User: The target is a bacterial DNA-binding helix-turn-helix protein.

Target sequence: MSVEPNFVKIGQNIKIMRIRKGVTQSELAKKLGISQTHMSNLEHGRVSVNLKVLLRLSHYFSCGVDALLGLTLNTEVKTQEVEDKYTAEELLDILKVLKKQVI

Starting binder: SYLKEVQEYSDKLIEYLKAREYDEAINYIKKYGPKFVGFDSEYYIKEIEELKKNSKDEEIYKKALKRFIKYFREDLIDVLIEKIIIERFKNN

Structure prediction before any mutation:
């Protein structure tokens, strides 16, 4: 395991948790005290996430910081406390959009 | 459909930028960008103006254009996700 953070992976994890909770980027950004554009940049790994934001996300999603970081050593424990707001069909539709191959 | 509208928006804007039609691209965002919840029109208008300013150095310009298109497409996928969230949880 590299000690360097993978901000693309971290951002993907944050985005997945937000979508599963049924929260828009604007709503989560407001909770974090950041702009929606900064939230978008974090989710896409365009900027690094700082520890303060990670701790707030960990609290908000009720999951470990290590789960958000995507660390595989002792932190692969998936939190069961994230409330899912999507049915299986809705998640498949979202994943289809995220995996869009035609551009 | 909304997906088709987002795809057409993406394709047309990218077409303007590849043709270096910056004023047309900016006007296009001003007209259609506000339709897409979660799309930051002002940010991308500023980014187009920066592309225009940097157009004299082809190496710098091509790198900046590639980054613009990547970010633009990523943010449009987020627009689709935001639409789904709003429809399912805010105003159906």
């Amino acid at each position: 395991m590299s000690v360097e953070p993978n901000f693309v992976k971290i951002g993907q994890n944050i985005k997945i948790m937000r979508i599963r909770k049924g929260v828009t980027q604007s709503e989560l950004a407001k909770k974090l005290g950041i702009s929606q554009t900064h939230m978008s940049n974090l989710e896409h790994g365009r900027v690094s996430v700082n520890l303060k934001v990670l701790l707030r996300l960990s609290h908000y999603f009720s999951c470990g910081v290590d789960a958000l970081l995507g660390l595989t050593l002792n932190t692969e424990v998936k939190t069961q406390e994230v409330e899912d707001k999507y049915t299986a069909e809705e998640l498949l539709d979202i994943l289809k959009v995220l995996k869009k191959q035609v551009i | 459909s909304y997906l088709k509208e987002v795809q057409e928006y993406s394709d047309k804007l990218i077409e303007y930028l590849k043709a270096r039609e910056y004023d047309e691209a900016i006007n296009y965002i001003k007209k259609y960008g506000p339709k897409f919840v979660g799309f930051d029109s002002e940010y991308y208008i500023k980014e187009i103006e920066e592309l225009k300013k940097n157009s004299k150095d082809e190496e710098i310009y091509k790198k900046a254009l590639k980054r613009f298109i990547k970010y633009f497409r990523e943010d449009l996928i987020d627009v689709l996700i935001e639409k789904i969230i709003i429809e399912r949880f805010k105003n159906n």

All structures and outcomes here are computed predictions rather than measurements, and real binding may differ.

What does E74P/L80V do to the binder?

Advisor: Both residues sit in binder helix 4. E74 rests against target H44 and forms a salt bridge with target R46, while L80 touches target V97. The design comes out far behind the starting binder, our first reference, in the prediction. No reliable binding arrangement emerges. Proline removes the charge and probably distorts the helix, though L80V may contribute.

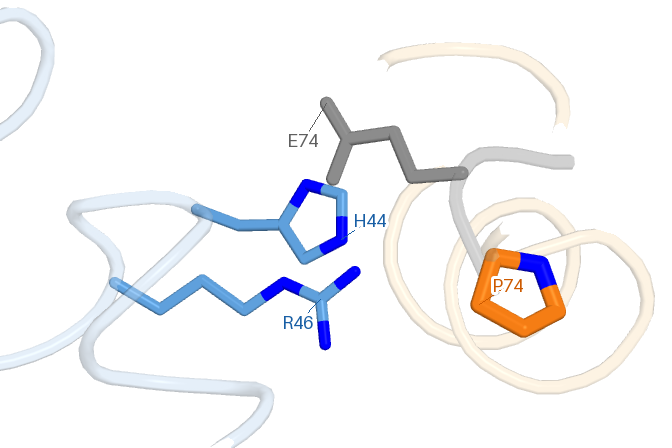
E74P overlaid on the reference pose near target H44 and R46, with the old side chain gray, the new one orange and target residues blue. In every panel, a dashed line is a polar contact in that particular model; some don't hold up in repeat predictions, and the text doesn't count them.

User: What about Y71H/D78E?

Advisor: In helix 4, Y71 packs against target R46 and shares a backbone hydrogen bond with it. D78 pairs with target K15 and hydrogen-bonds to target Q25 and H44, near the target's negative E43. This is expected to be a much weaker binder, and its placement is uncertain. Longer glutamate may fit that polar network poorly, but neither edit is isolated.

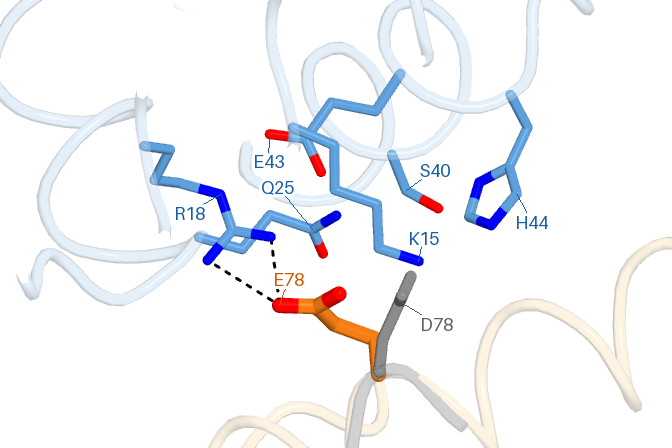
D78E among target K15, Q25, E43 and H44.

User: And E74T alone?

Advisor: This replaces the glutamate meeting target H44 and R46. The prediction puts it far behind the reference, without a dependable pose. Threonine is neutral and less suited to helices, so lost charge pairing and a less stable helix are both plausible causes.

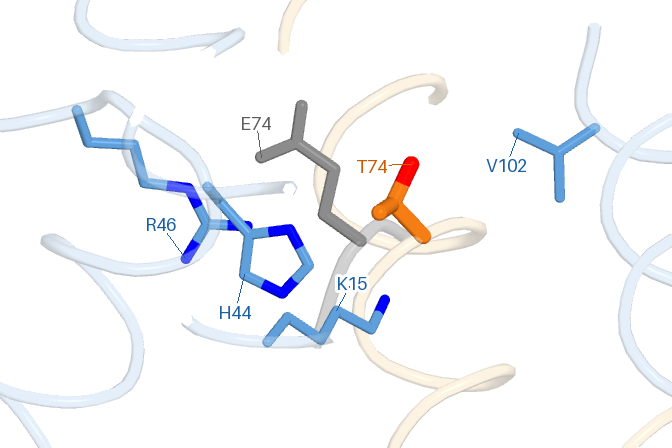
E74T near target H44 and R46.

User: How does E74D/K90R fare?

Advisor: Both original residues form salt bridges from helix 4, E74 with target R46 and K90 with target E27. A weaker binder is expected. Its contacts cannot be assigned confidently. Both charges survive, so side-chain geometry or helix preference probably matters too.

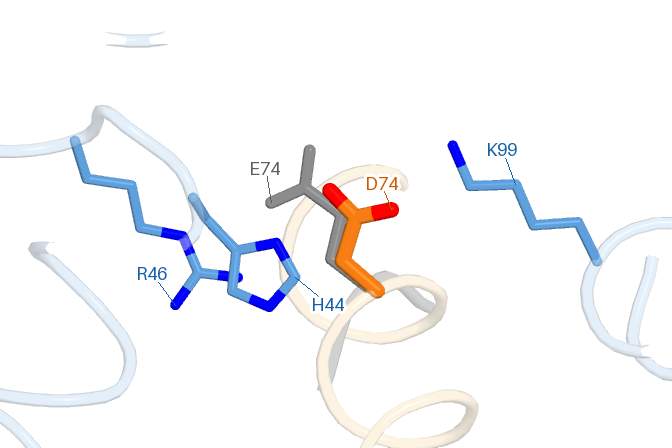
E74D beside target H44 and R46.

User: What happens with R88H/K90N?

Advisor: Near the end of helix 4, R88 packs and pairs with target E90, and K90 pairs with target E27. The design comes out about level in the prediction, so the reference stays. Neither new residue holds a steady contact, binder I77 leaves target L98, and binder I85 leaves target G22. These two salt bridges appear dispensable.

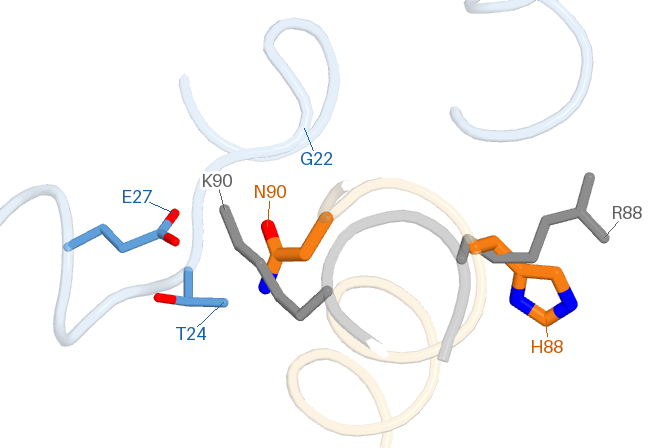
R88H/K90N near target G22, T24 and E27, with the old binder overlaid on the new pose.

User: What does E82L do?

Advisor: E82, in helix 4, forms a salt bridge with target R18, lies against target T24 and Q25, and hydrogen-bonds to the latter's backbone. The design falls far behind in the prediction. No trustworthy pose remains, probably because leucine supplies neither a charge nor a hydrogen-bond acceptor.

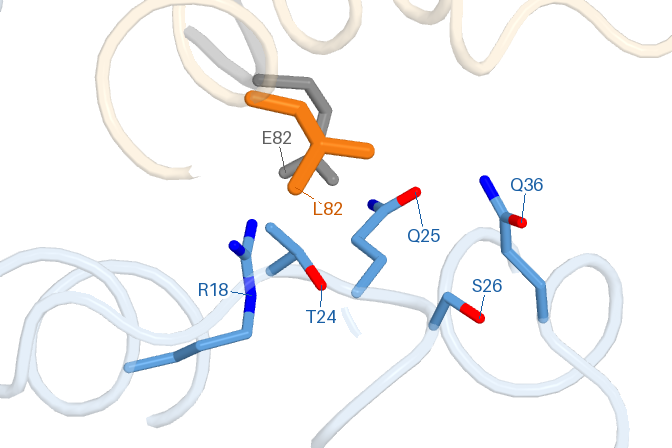
E82L overlaid on the reference pose near target R18, T24 and Q25.

User: And E74I/K90R?

Advisor: E74 contacts target H44 and R46, and K90 contacts target E27. This is expected to be a far weaker binder, with no clear docking position. Isoleucine cannot pair with arginine, a likely cause given E74T, although K90R is not separated out.

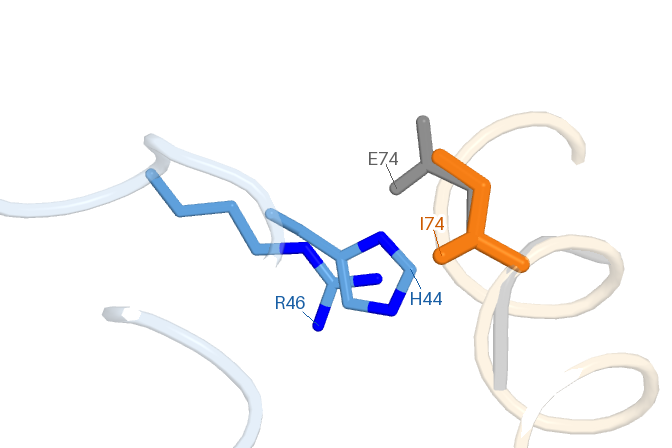
E74I overlaid on the reference pose beside target H44 and R46.

User: What about D40Y/D78L?

Advisor: D40, in a binder loop, hydrogen-bonds to target T37, while D78 links target K15, Q25 and H44. In the prediction, the pair lands far behind the reference and cannot be placed reliably. Leucine presumably leaves those polar partners unsatisfied, and tyrosine may crowd the loop contact.

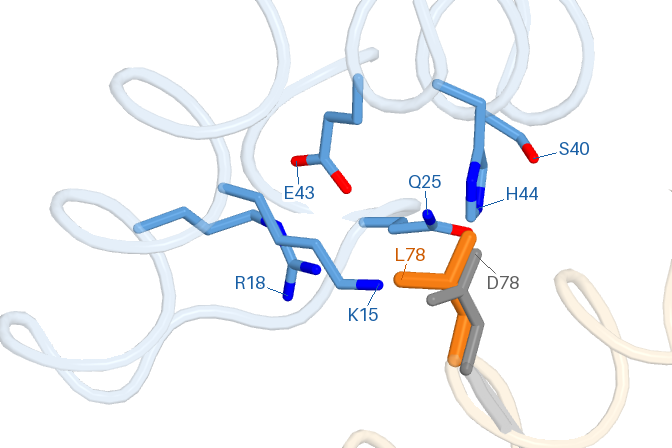
D78L overlaid on the reference pose among target K15, Q25, E43 and H44.

User: How does Q7D/D75Y compare?

Advisor: Q7, in helix 1, only grazes target K100. D75, in helix 4, hydrogen-bonds to target S40 and pairs with target R46. A much weaker binder is expected, and the pose is unresolved. Replacing a small, well-connected acid with a bulky ring is the likelier cause, though Q7D could also matter.

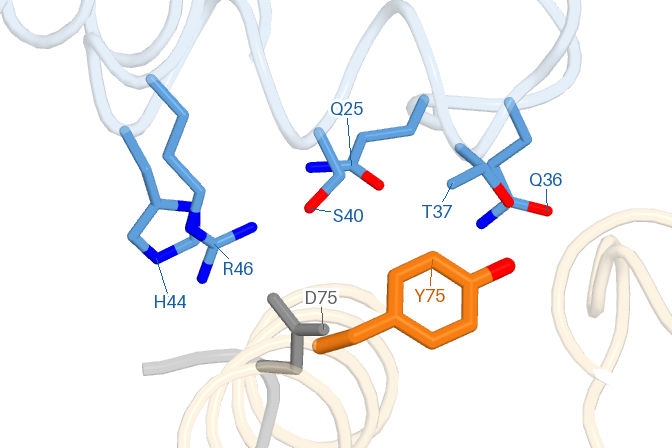
D75Y near target S40, H44 and R46.

User: What happens with E82D/R88K?

Advisor: E82 engages target R18, T24 and Q25, and R88 pairs with target E90. This design comes out ahead in the prediction and becomes the reference. D82 keeps the salt bridge, the packing against target T24 and the bond to the target Q25 backbone. K88 touches target E90 without a salt bridge, and binder I86 now meets target T24. The shorter acid may let the helix sit closer, but either edit could be responsible.

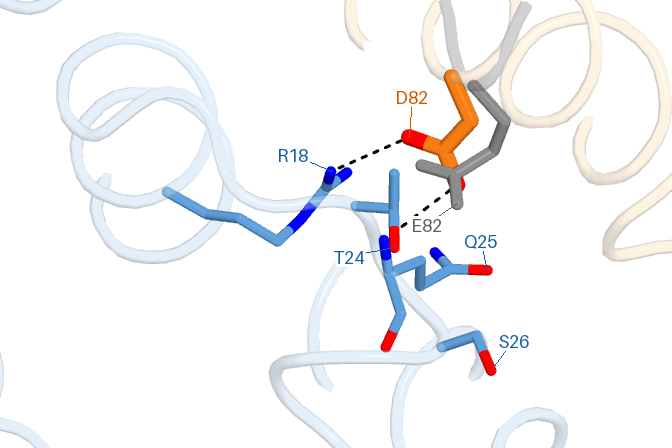
E82D beside target R18, T24 and Q25.

User: And E74D/I77F on that reference?

Advisor: E74 meets target H44 and R46, while I77, also in helix 4, now rests against target Q101. The design is expected to be a weaker binder, so neither edit is kept. D74 retains both partners, whereas F77 has no stable target contact. The ring may fit poorly, or aspartate may make the same contacts less favorably.

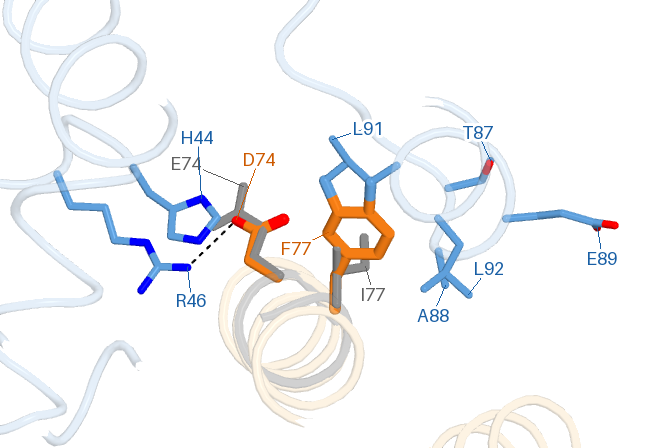
E74D/I77F with target H44, R46, L91 and L92, the old binder overlaid on the new pose.

User: What does Y22F/F89N do?

Advisor: Y22, in helix 2, has no consistent target contact. F89, in helix 4, lies against target G22 and Y86. The prediction places this design ahead, and both edits join the reference. N89 hydrogen-bonds to the target G22 backbone, F22 remains unengaged, and binder K90 loses its bridge to target E27. An amide may suit that backbone better than a ring, though Y22F could help the binder's fold.

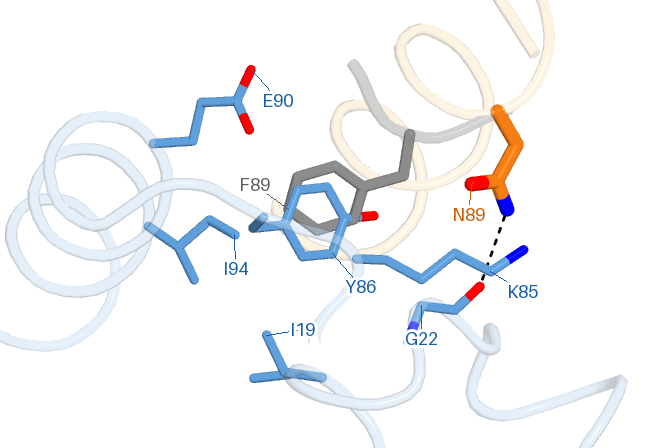
F89N near target G22, K85 and Y86.

User: What about D78A/N89T?

Advisor: D78 bonds with target K15, Q25 and H44, and N89 with target G22. The result is expected to be a much weaker binder, lacking a credible pose. Alanine cannot maintain that polar network, and threonine may miss the backbone bond, so either could contribute.

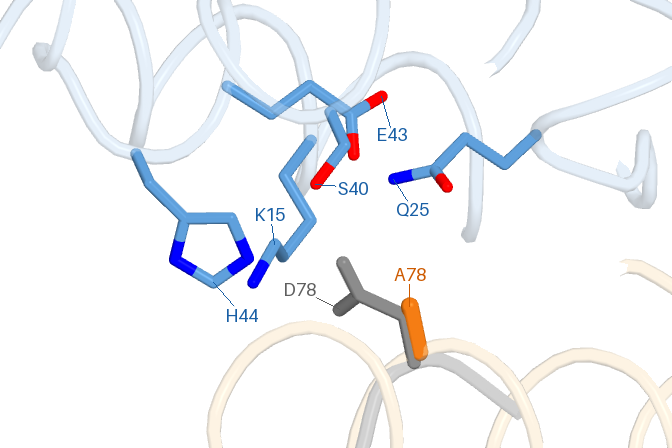
D78A overlaid on the reference pose among target K15, Q25 and H44.

User: And I77D alone?

Advisor: I77 leans against target Q101. The design is expected to be a stronger binder and becomes the reference. D77 still touches that glutamine. Elsewhere, binder I81 gains target V97, binder K88 gains target I94, and binder N89 hydrogen-bonds to target Y86. A small polar side chain may let the helix settle better, though the local contact alone does not explain the gain.

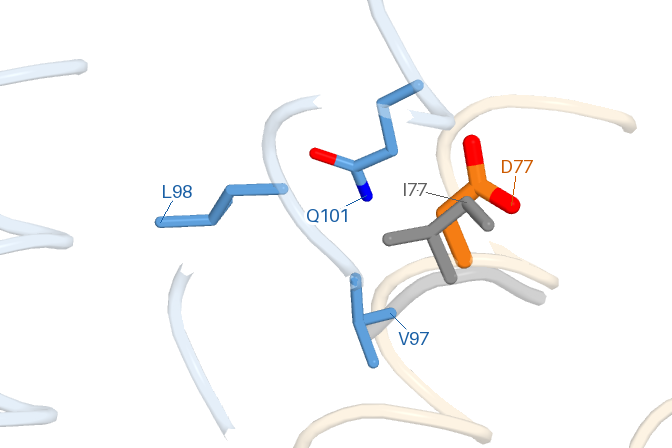
I77D near target V97, L98 and Q101.

User: How does D75S/D77K fare?

Advisor: D75 bonds with target S40 and R46, and D77 touches target Q101. This one comes out behind in the prediction. K77 hydrogen-bonds to the backbone of target L98 and K100, but S75 finds no steady partner, and binder Y71 loses its backbone bond with target R46. The losses around that arginine probably outweigh the new bonds.

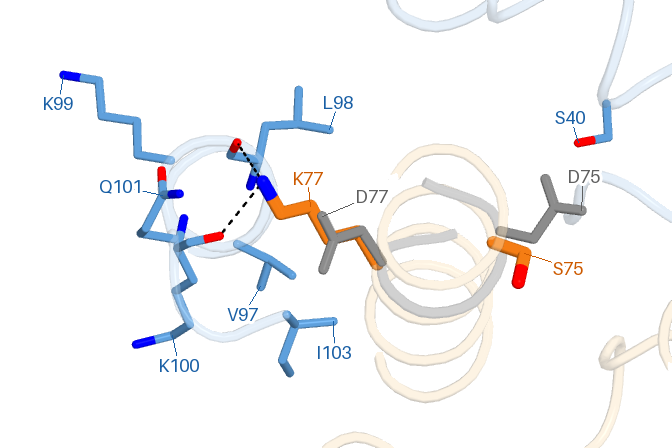
D75S/D77K with target S40, L98, K100 and Q101.

User: What happens with D82Y/N89Q?

Advisor: D82 engages target R18, T24 and Q25, while N89 bonds with target G22 and Y86. The prediction leaves the design far behind, with its position on the target uncertain. As with E82L, losing the acid is a likely cause, and the longer amide at 89 may add to it.

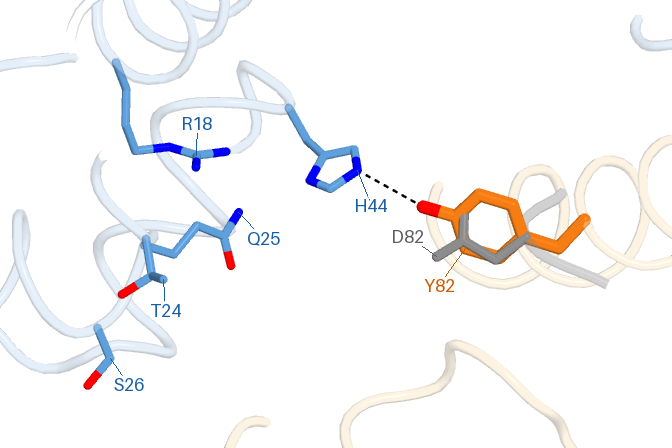
D82Y near target R18, T24 and Q25.

User: And G38L/D75Q?

Advisor: G38, in a binder loop, makes a backbone hydrogen bond with target Q36, and D75 engages target S40 and R46. A far weaker binder is expected. L38 keeps the backbone bond and touches target S26. Q75 still bonds to target S40, as binder D78 now does too, but loses the salt bridge. That missing charge may be responsible, as may losing glycine's flexibility.

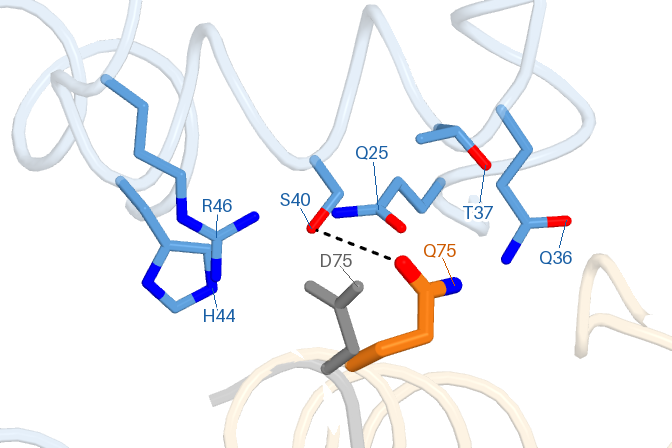
D75Q among target Q36, S40, H44 and R46.

User: Which design is best overall, and what does this target want?

Advisor: The best carries Y22F/I77D/E82D/R88K/F89N. It comes out far ahead of the start in the prediction, with a confidently modelled interface.

Its sequence: SYLKEVQEYSDKLIEYLKAREFDEAINYIKKYGPKFVGFDSEYYIKEIEELKKNSKDEEIYKKALKRFIKYFREDLDDVLIDKIIIEKNKNN

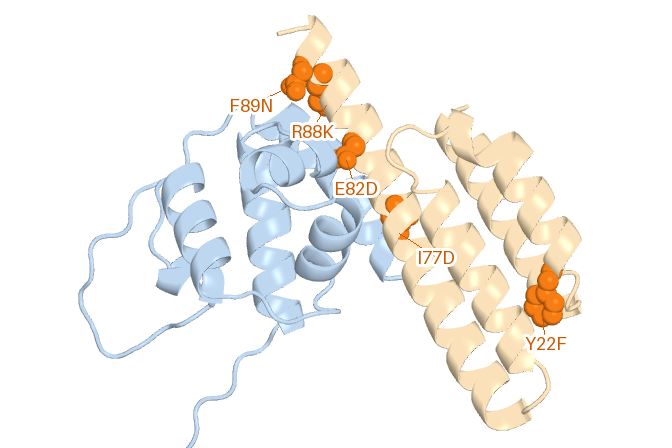
The final complex, with the target pale blue, the binder pale orange and side chains that differ from the start as orange spheres.

The predictions favor an acidic face on binder helix 4: E74 and D75 for target R46, D78 for target K15, Q25 and H44, and D82 for target R18 and the Q25 backbone. Single edits support the acids at 74 and 82, while evidence for 75 and 78 comes from paired edits.

Alongside them, binder I81, I84 and I85 provide nonpolar packing against target I19, V23, I94, V97 and L98, although no edit tests these isoleucines. Aspartate is favored at binder position 77, and asparagine at 89 fits target G22 and Y86. Salt bridges from binder positions 88 and 90 appear optional.

The predictions argue against neutral or bulky replacements for the central acids, and probably against proline in the helix. Even swapping one acid for another calls for care, since designs doing so at binder positions 74 and 78 come out behind.